# Nanobody mutations at the surface of a TfoX C-terminal domain

The binder covers a largely helical surface of a TfoX C-terminal domain-containing protein from Bacilli, where hydrophobic side chains lie among acidic and basic ones. All structures and changes in binding come from computation, not experiment.

Target sequence: MKISQMKNLGEVNEAKLNQVGIMNSESLIRLGTEQAFLKVRDLVDDGACMNFLLALEGAIQDVPKKEITSERKTALQAFYRQVCSEK

Starting binder, a 118-residue nanobody: QVQLQESGGGLVQPGGSLRLSCAASGSTFSINPMGWYRQVPGKERELVATITSTGRTEFADSARGRFTISRGNAKNTVYLQMNNLKPEDTAVYYCWSLSTGYYSTETWGQGTQVTVSS

Predicted starting complex, target first:
């Protein structure tokens, strides 16, 4: 399906993902949350915040961002801190 | 780690049906989505169908209308019902899942052969 039809992701998020070659739900899901985040951050630059990371995860899981488990959110926060401190 | 175990493959006549099953086991935060890919020798693996724990499905054009996918009550089992099978459906069918621990990781089963032949 189109990325903008996924939960938590709208047309702005779709446009950013399309710019890095992620054109549909299958491609996003196969790449996974962390790698999709890195591609957008590295190549588009302005989509790289914690809220975007959670939106990707919720889209892949097909749940609202608030329903992501606390364990997974903690893992994503640690990932976010690691990759943002590498600048 | 997560392991996937497929069953249900075999030989079937054109027009026939098969049901594939896949059970996921192991320690992780979630196993979602789950689904099936297939591979013909000399070609890349291709999507057949996926399903999320909420029941959202996606199908390849070649499978839409002939195949259905469902998920067991515990969400760690997925089923592919294949109807009106054609010789071009002959492939190794792989169970696939995205599993999330501290990082998102794809997991693949060993594959099960489906052969559609007279």
């Amino acid at each position: 399906m189109k990325i903008s039809q996924m939960k938590n992701l709208g047309e702005v998020n779709e446009a950013k993902l399309n710019q890095v070659g992620i054109m549909n739900s299958e491609s996003l899901i196969r790449l996974g949350t962390e790698q999709a985040f890195l591609k957008v951050r590295d190549l588009v630059d302005d989509g790289a915040c914690m809220n975007f990371l959670l939106a990707l995860e919720g889209a892949i899981q097909d749940v609202p961002k608030k329903e992501i488990t606390s364990e997974r959110k903690t893992a994503l926060q640690a990932f976010y801190r690691q990759v943002c401190s590498e600048k | 780690q997560v392991q996937l175990q497929e069953s249900g493959g075999g030989l079937v006549q054109p027009g026939g049906s098969l049901r594939l099953s896949c059970a996921a086991s192991g320690s992780t935060f979630s196993i979602n989505p789950m689904g099936w890919y297939r591979q013909v020798p000399g070609k890349e693996r291709e999507l057949v169908a996926t399903i999320t724990s909420t029941g959202r499905t996606e199908f390849a054009d070649s499978a839409r209308g002939r195949f259905t996918i469902s998920r067991g009550n515990a969400k760690n089992t997925v089923y592919l019902q294949m109807n009106n099978l054609k010789p071009e459906d002959t492939a190794v069918y792989y169970c696939w899942s995205l599993s999330t621990g501290y990082y998102s990781t794809e997991t693949w089963g060993q594959g099960t052969q489906v052969t559609v032949s007279s």

Numbering runs sequentially along each chain and follows no antibody scheme. At each step, a script mutates the incumbent, the best design so far, within its binding loops CDR1, CDR2 and CDR3.

## Step 1

The p.Leu98His, p.Tyr103Ile form of the binder is predicted to grip the target more tightly and becomes the incumbent. In CDR3, Leu98 only grazes target Ile29 and Ile60, whereas histidine packs against both and hydrogen-bonds to the Ile29 backbone. Ile103 gives up the tyrosine's contacts with target Glu34, Gln35 and Phe79. The histidine may outweigh that loss, but neither mutation is tested alone.

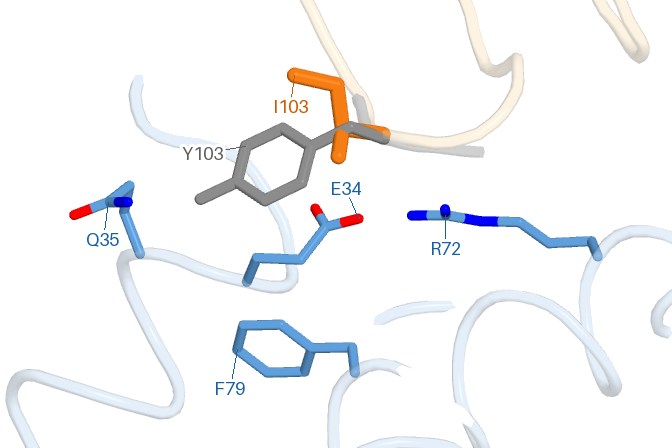
The p.Tyr103Ile site, with the old side chain gray, the new one orange, and target Glu34, Gln35, Arg72 and Phe79 blue. Only one of the repeated predictions is pictured each time, with dashes for its possible hydrogen bonds; the discussion ignores those that don't recur across predictions.

## Step 2

With p.Phe29Ser, p.Asn32Gly, p.Thr52Tyr and p.Tyr102Pro in place, the modelled binder outperforms the incumbent and replaces it. In CDR2, Thr52 contacts only target Asp62, while the larger tyrosine also reaches Ile29 and Ile60. The CDR1 mutations shed packing on target Glu71 and Arg72 and hydrogen bonds to Gln61, and Pro102 retains a backbone hydrogen bond to target Arg72. Better hydrophobic coverage plausibly helps, though the four mutations share the result.

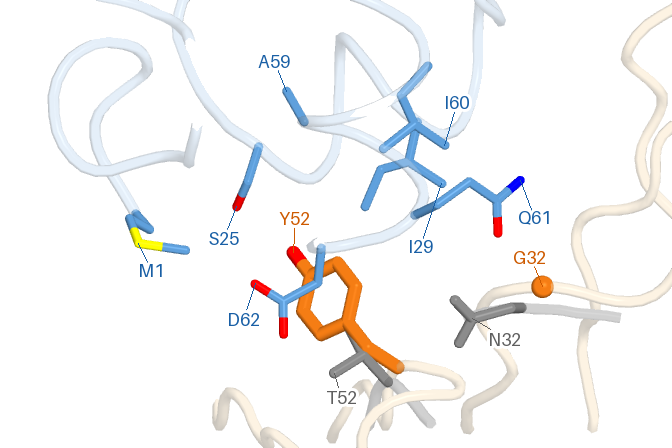
Mutations p.Thr52Tyr and p.Asn32Gly with target Ile29, Ile60, Gln61 and Asp62.

## Step 3

After p.Gly32Thr, p.Tyr52Phe, p.His98Leu and p.Glu106Ile, the binder is expected to bind far more loosely, so the incumbent stays. The pose shifts, placing Phe52 against target Arg81, Gln82 and Ser85. Losing the hydrogen bond from His98 and the salt bridge from Glu106 to target Arg30 may remove polar anchors that set the orientation.

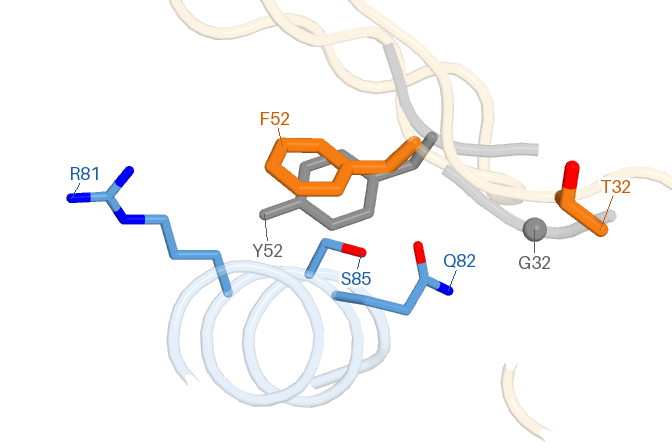
Mutations p.Tyr52Phe and p.Gly32Thr with target Arg81, Gln82 and Ser85, the incumbent overlaid on the variant's pose.

## Step 4

Carrying p.Thr100Ser, the binder forms a computed interaction that roughly matches the incumbent's, and the mutation is not kept. This CDR3 residue still rests against target Arg72 and adds a backbone hydrogen bond to it, suggesting that threonine's methyl group is dispensable.

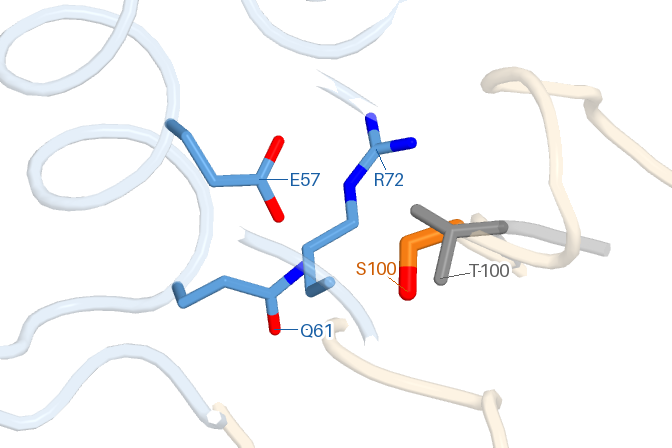
Mutation p.Thr100Ser with target Glu57, Gln61 and Arg72.

## Step 5

Together, p.His98Trp and p.Pro102Asp sharply lower predicted affinity and are discarded. Tryptophan still covers target Ile29 and Ile60 but lacks histidine's hydrogen bond, and Asp102 loses the backbone bond to target Arg72. Packing also lapses at binder Pro33, Ser104 and Glu106, so the bulkier ring or the loss of proline's rigidity may unsettle CDR3.

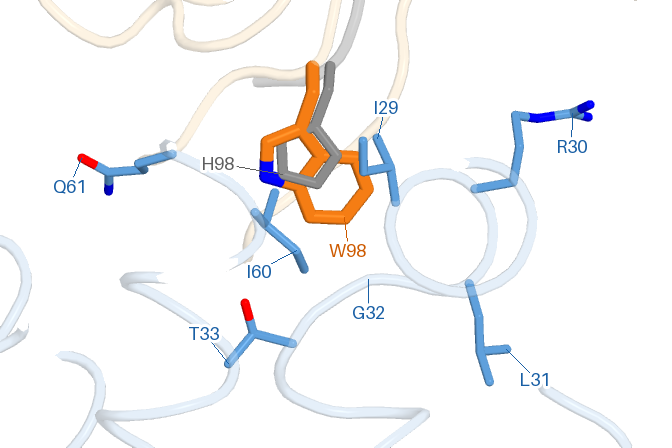
Mutation p.His98Trp with target Ile29, Gly32 and Ile60.

## Step 6

In this model, p.Arg56Ser appears to leave the binder no better or worse at binding, and Arg56 stays. This CDR2 arginine forms a salt bridge with target Asp62 but lies near the target's like-charged Lys7. Serine hydrogen-bonds to Asp62 instead, so lost attraction and relieved repulsion may cancel.

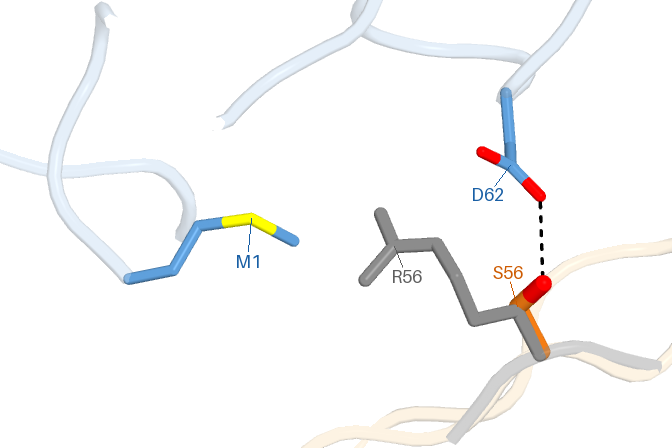
Mutation p.Arg56Ser with target Met1 and Asp62.

## Step 7

The p.Tyr52Phe, p.Glu106Ile form is predicted to grip the target much less tightly and is dropped. Phe52 no longer reaches target Ile60, and Ile106 touches target Arg30 but cannot pair with its charge. Binder Trp96 and Trp108 also lose contact with that arginine. The missing salt bridge is a plausible cause, though the missing tyrosine hydroxyl may contribute.

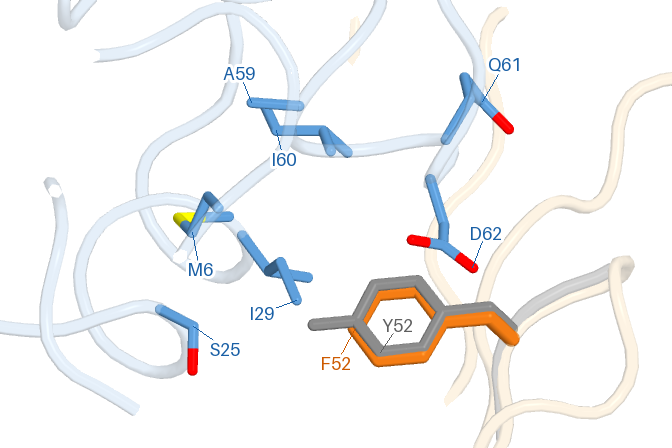
Mutation p.Tyr52Phe with target Ile29, Ile60 and Asp62.

## Step 8

With p.Glu58Val in place, the modelled binder about equals the incumbent, which is retained. Valine keeps this CDR2 position against target Met1 but cannot hydrogen-bond to Ser25. Elsewhere, new contacts with target Met1 and Gln5 may offset reduced packing on its Ile29.

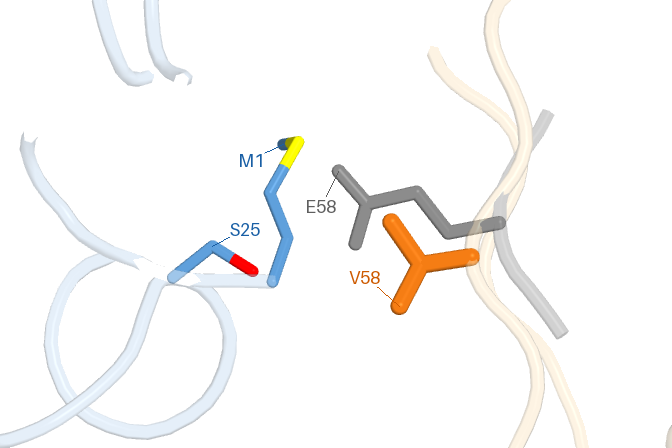
Mutation p.Glu58Val with target Met1 and Ser25.

## Step 9

After p.Gly32Arg, the binder is expected to bind much more loosely, and glycine stays. This CDR1 glycine only brushes target Gln61, and the variant cannot be placed reliably. A long, charged side chain may not fit here, although no contacts are available to confirm this.

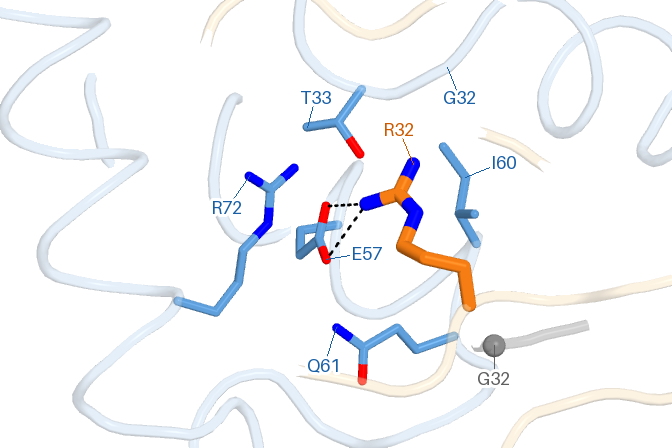
Mutation p.Gly32Arg with target Glu57, Ile60, Gln61 and Arg72.

## Step 10

Carrying p.Pro33Leu, p.Tyr52Phe, p.His98Thr and p.Ile103Leu, the binder forms a far weaker computed interaction than the incumbent and is set aside. Binder Pro33, Tyr52 and His98 all cover target Ile29 and Ile60, while Ile103 meets target Glu34. Changing them together may spoil the fit, but no dependable pose shows how.

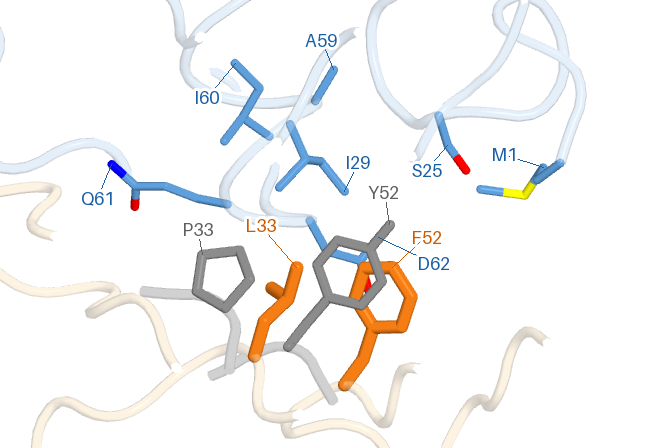
Mutations p.Tyr52Phe and p.Pro33Leu with target Ile29, Ile60 and Asp62.

## Step 11

On its own, p.Thr50Ile raises predicted affinity, and the variant becomes the incumbent. Thr50 in CDR2 makes no lasting contact, whereas isoleucine lies against target Glu26. Glutamate has a nonpolar stem beneath its charged tip, and the larger, hydrophobic isoleucine probably helps bury it.

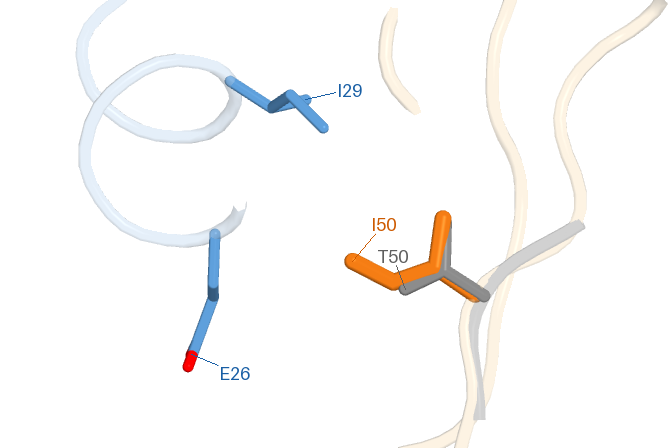
Mutation p.Thr50Ile with target Glu26 and Ile29.

## Step 12

In this model, p.Pro33Tyr and p.Arg56Glu appear to leave the binder far worse at binding, and neither is kept. No reliable pose emerges. Tyrosine may crowd the spot where proline meets target Ile29 and Ile60, while glutamate may repel target Asp62, the arginine's former partner.

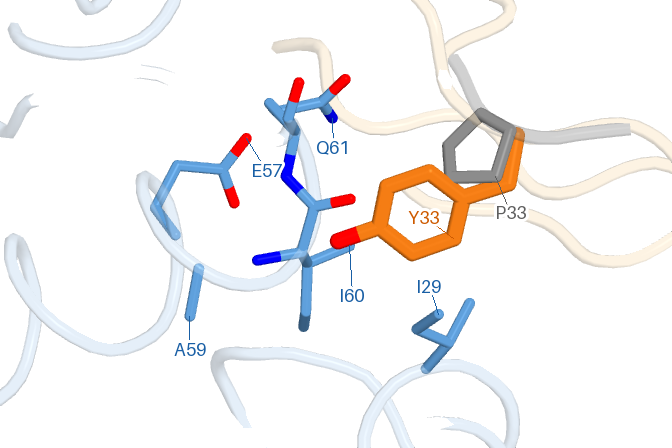
Mutation p.Pro33Tyr, overlaid on the incumbent's pose, with target Ile29 and Ile60.

## Step 13

The p.Ile50Thr, p.Tyr52Trp, p.Ser53Tyr, p.Glu58Pro form is predicted to grip far less tightly and is rejected. Trp52 and Pro58 hydrogen-bond to the target backbone at Ile60 and Met1, respectively, and Tyr53 finds no steady partner. Binder positions 37 and 50 lose their hold on target Glu26, and the bond to target Ser25 disappears. These losses may outweigh the new bonds.

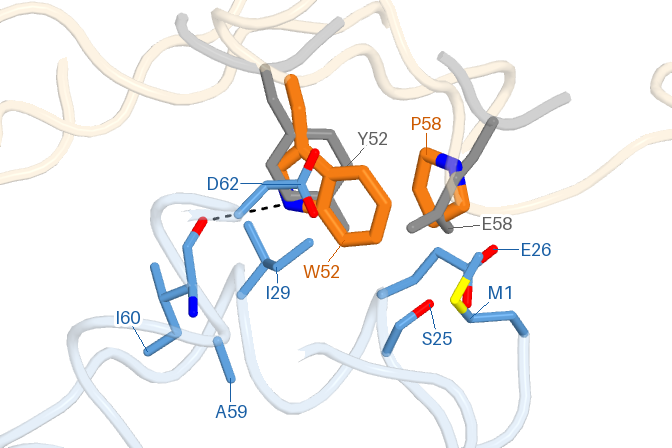
Mutations p.Tyr52Trp and p.Glu58Pro with target Met1, Ser25, Glu26 and Ile60.

## Step 14

With p.Trp96Met, p.Thr100Glu, p.Ser104Met and p.Glu106Ser in place, the modelled binder falls far short of the incumbent, which stands. These CDR3 mutations remove the ring lying on target Ile29 and Arg30, a hydroxyl bonded to target Glu34 and Arg72, and the charge paired with Arg30. They also put an acid at position 100. The pose is uncertain and their effects cannot be separated.

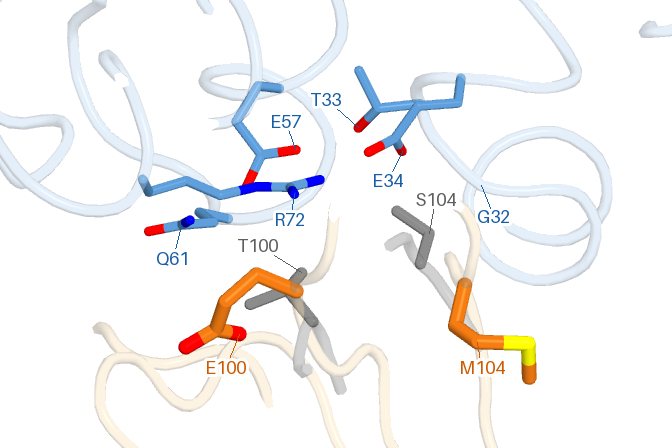
Mutations p.Ser104Met and p.Thr100Glu with target Thr33, Glu34 and Arg72.

## Step 15

After p.Tyr52Gln, the binder is expected to bind more loosely, so tyrosine stays. Glutamine hydrogen-bonds to the backbone of target Ile60 but gives up packing on both target isoleucines, and binder His98 loses its hydrogen bond. A polar contact seems a poor exchange for the ring's broad surface.

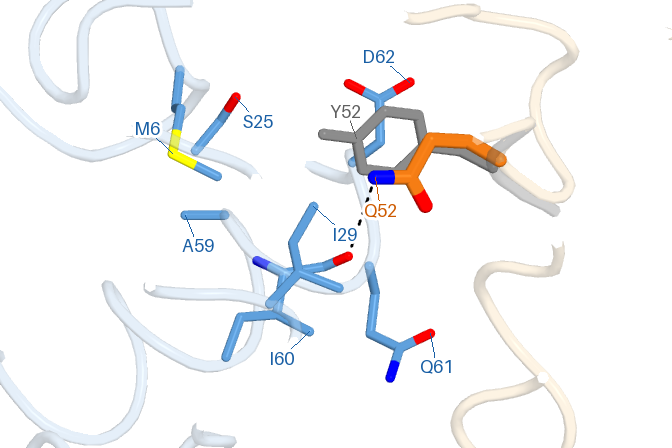
Mutation p.Tyr52Gln with target Ile29, Ile60 and Asp62.

## Step 16

Carrying p.Arg56Asn, the binder forms a computed interaction about as strong as the incumbent's, and the mutation is not adopted. Asparagine trades the salt bridge with target Asp62 for a hydrogen bond. As with serine, a neutral donor appears sufficient.

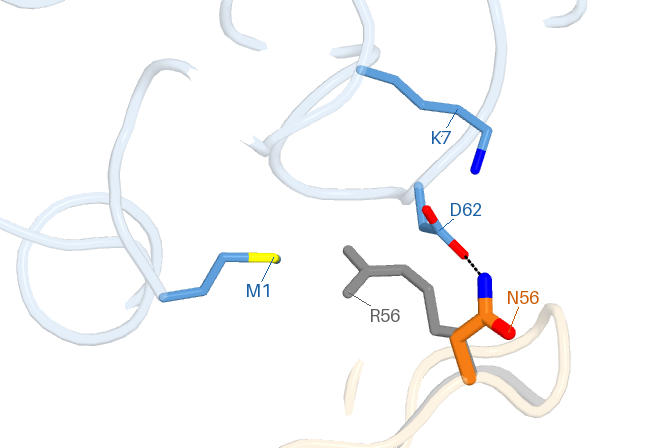
Mutation p.Arg56Asn with target Met1, Lys7 and Asp62.

## Step 17

Combined, p.Pro33Lys, p.Thr54Asn, p.Arg56Tyr and p.Trp96Lys greatly lower predicted affinity, leaving the incumbent unchanged. Lysines replace nonpolar partners of target Ile29, where burying charge is probably costly, and the CDR2 mutations alter partners of target Asp62. Without a trustworthy pose, the cause remains tentative.

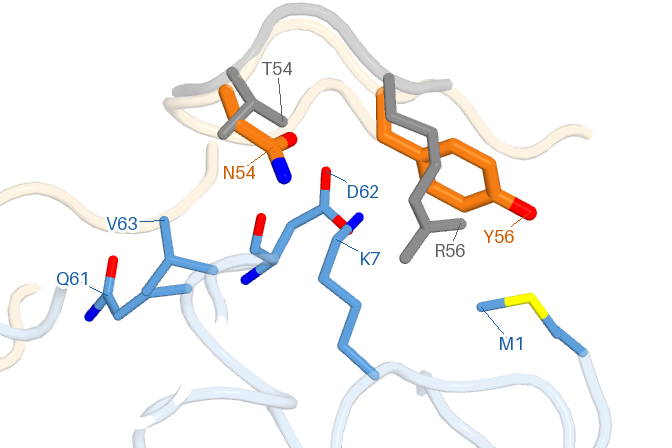
Mutations p.Arg56Tyr and p.Thr54Asn, overlaid on the incumbent's pose, with target Met1, Lys7 and Asp62.

## Step 18

In this model, p.Ile50Val, p.Tyr52Leu, p.Thr54Arg and p.Thr100Ile appear to leave the binder much worse at binding, and none is kept. Smaller residues at 50 and 52 may cover less of target Glu26, Ile29 and Ile60, and the threonines facing target Asp62 and Arg72 are gone. The variant has no clear placement against which to check this.

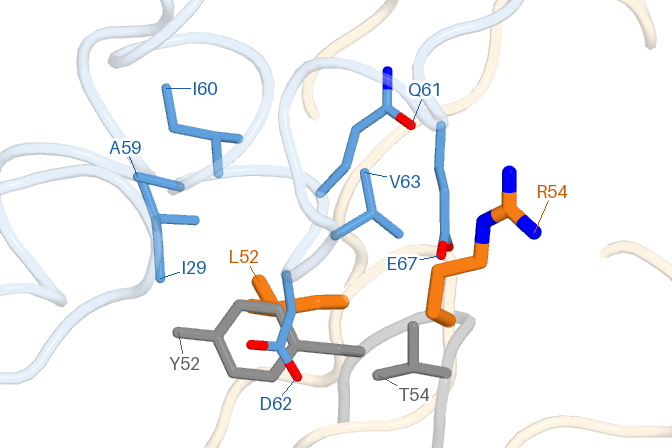
Mutations p.Tyr52Leu and p.Thr54Arg with target Ile29, Ile60 and Asp62.

## The final design and the target's preferences

Best design overall: QVQLQESGGGLVQPGGSLRLSCAASGSTSSIGPMGWYRQVPGKERELVAIIYSTGRTEFADSARGRFTISRGNAKNTVYLQMNNLKPEDTAVYYCWSHSTGPISTETWGQGTQVTVSS

It carries p.Leu98His and p.Tyr103Ile from step 1, p.Phe29Ser, p.Asn32Gly, p.Thr52Tyr and p.Tyr102Pro from step 2, and p.Thr50Ile from step 11. It is predicted to bind far better than the starting nanobody, through a confidently modelled interface.

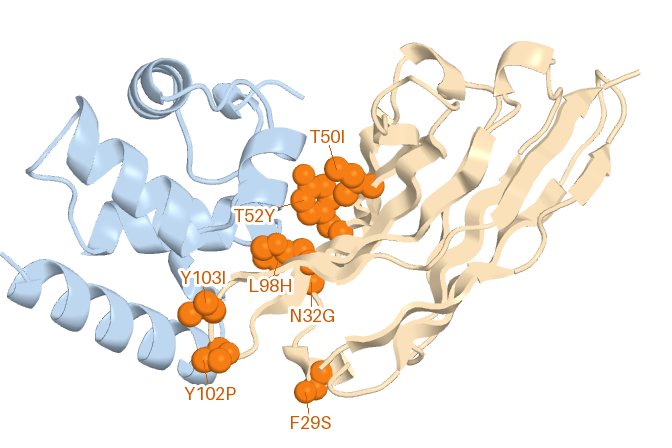
The final complex, with the target pale blue, the binder pale orange, and side chains that differ from the start as orange spheres.

The predictions favor close coverage of target Ile29 and Ile60 by a compact Pro33, an aromatic Tyr52 and a His98 that both packs and hydrogen-bonds. They also favor a hydrophobic Ile50, which joins framework Tyr37 and Leu47 against target Glu26. Single mutations support the choices at 50 and 52, whereas those at 33 and 98 rest on combined changes.

Around this patch, the favored design meets target Arg30 with an acidic Glu106 and the rings of Trp96 and Trp108. It uses the small hydroxyl side chain of Ser104 for target Glu34 and Arg72, and that of Thr54 for target Asp62. Binder positions 56, 58 and 100 tolerate the single substitutions tried. The predictions argue against arginine at 32 and glutamine at 52 and, less directly, against enlarging Pro33, replacing His98 or removing the negative charge at 106.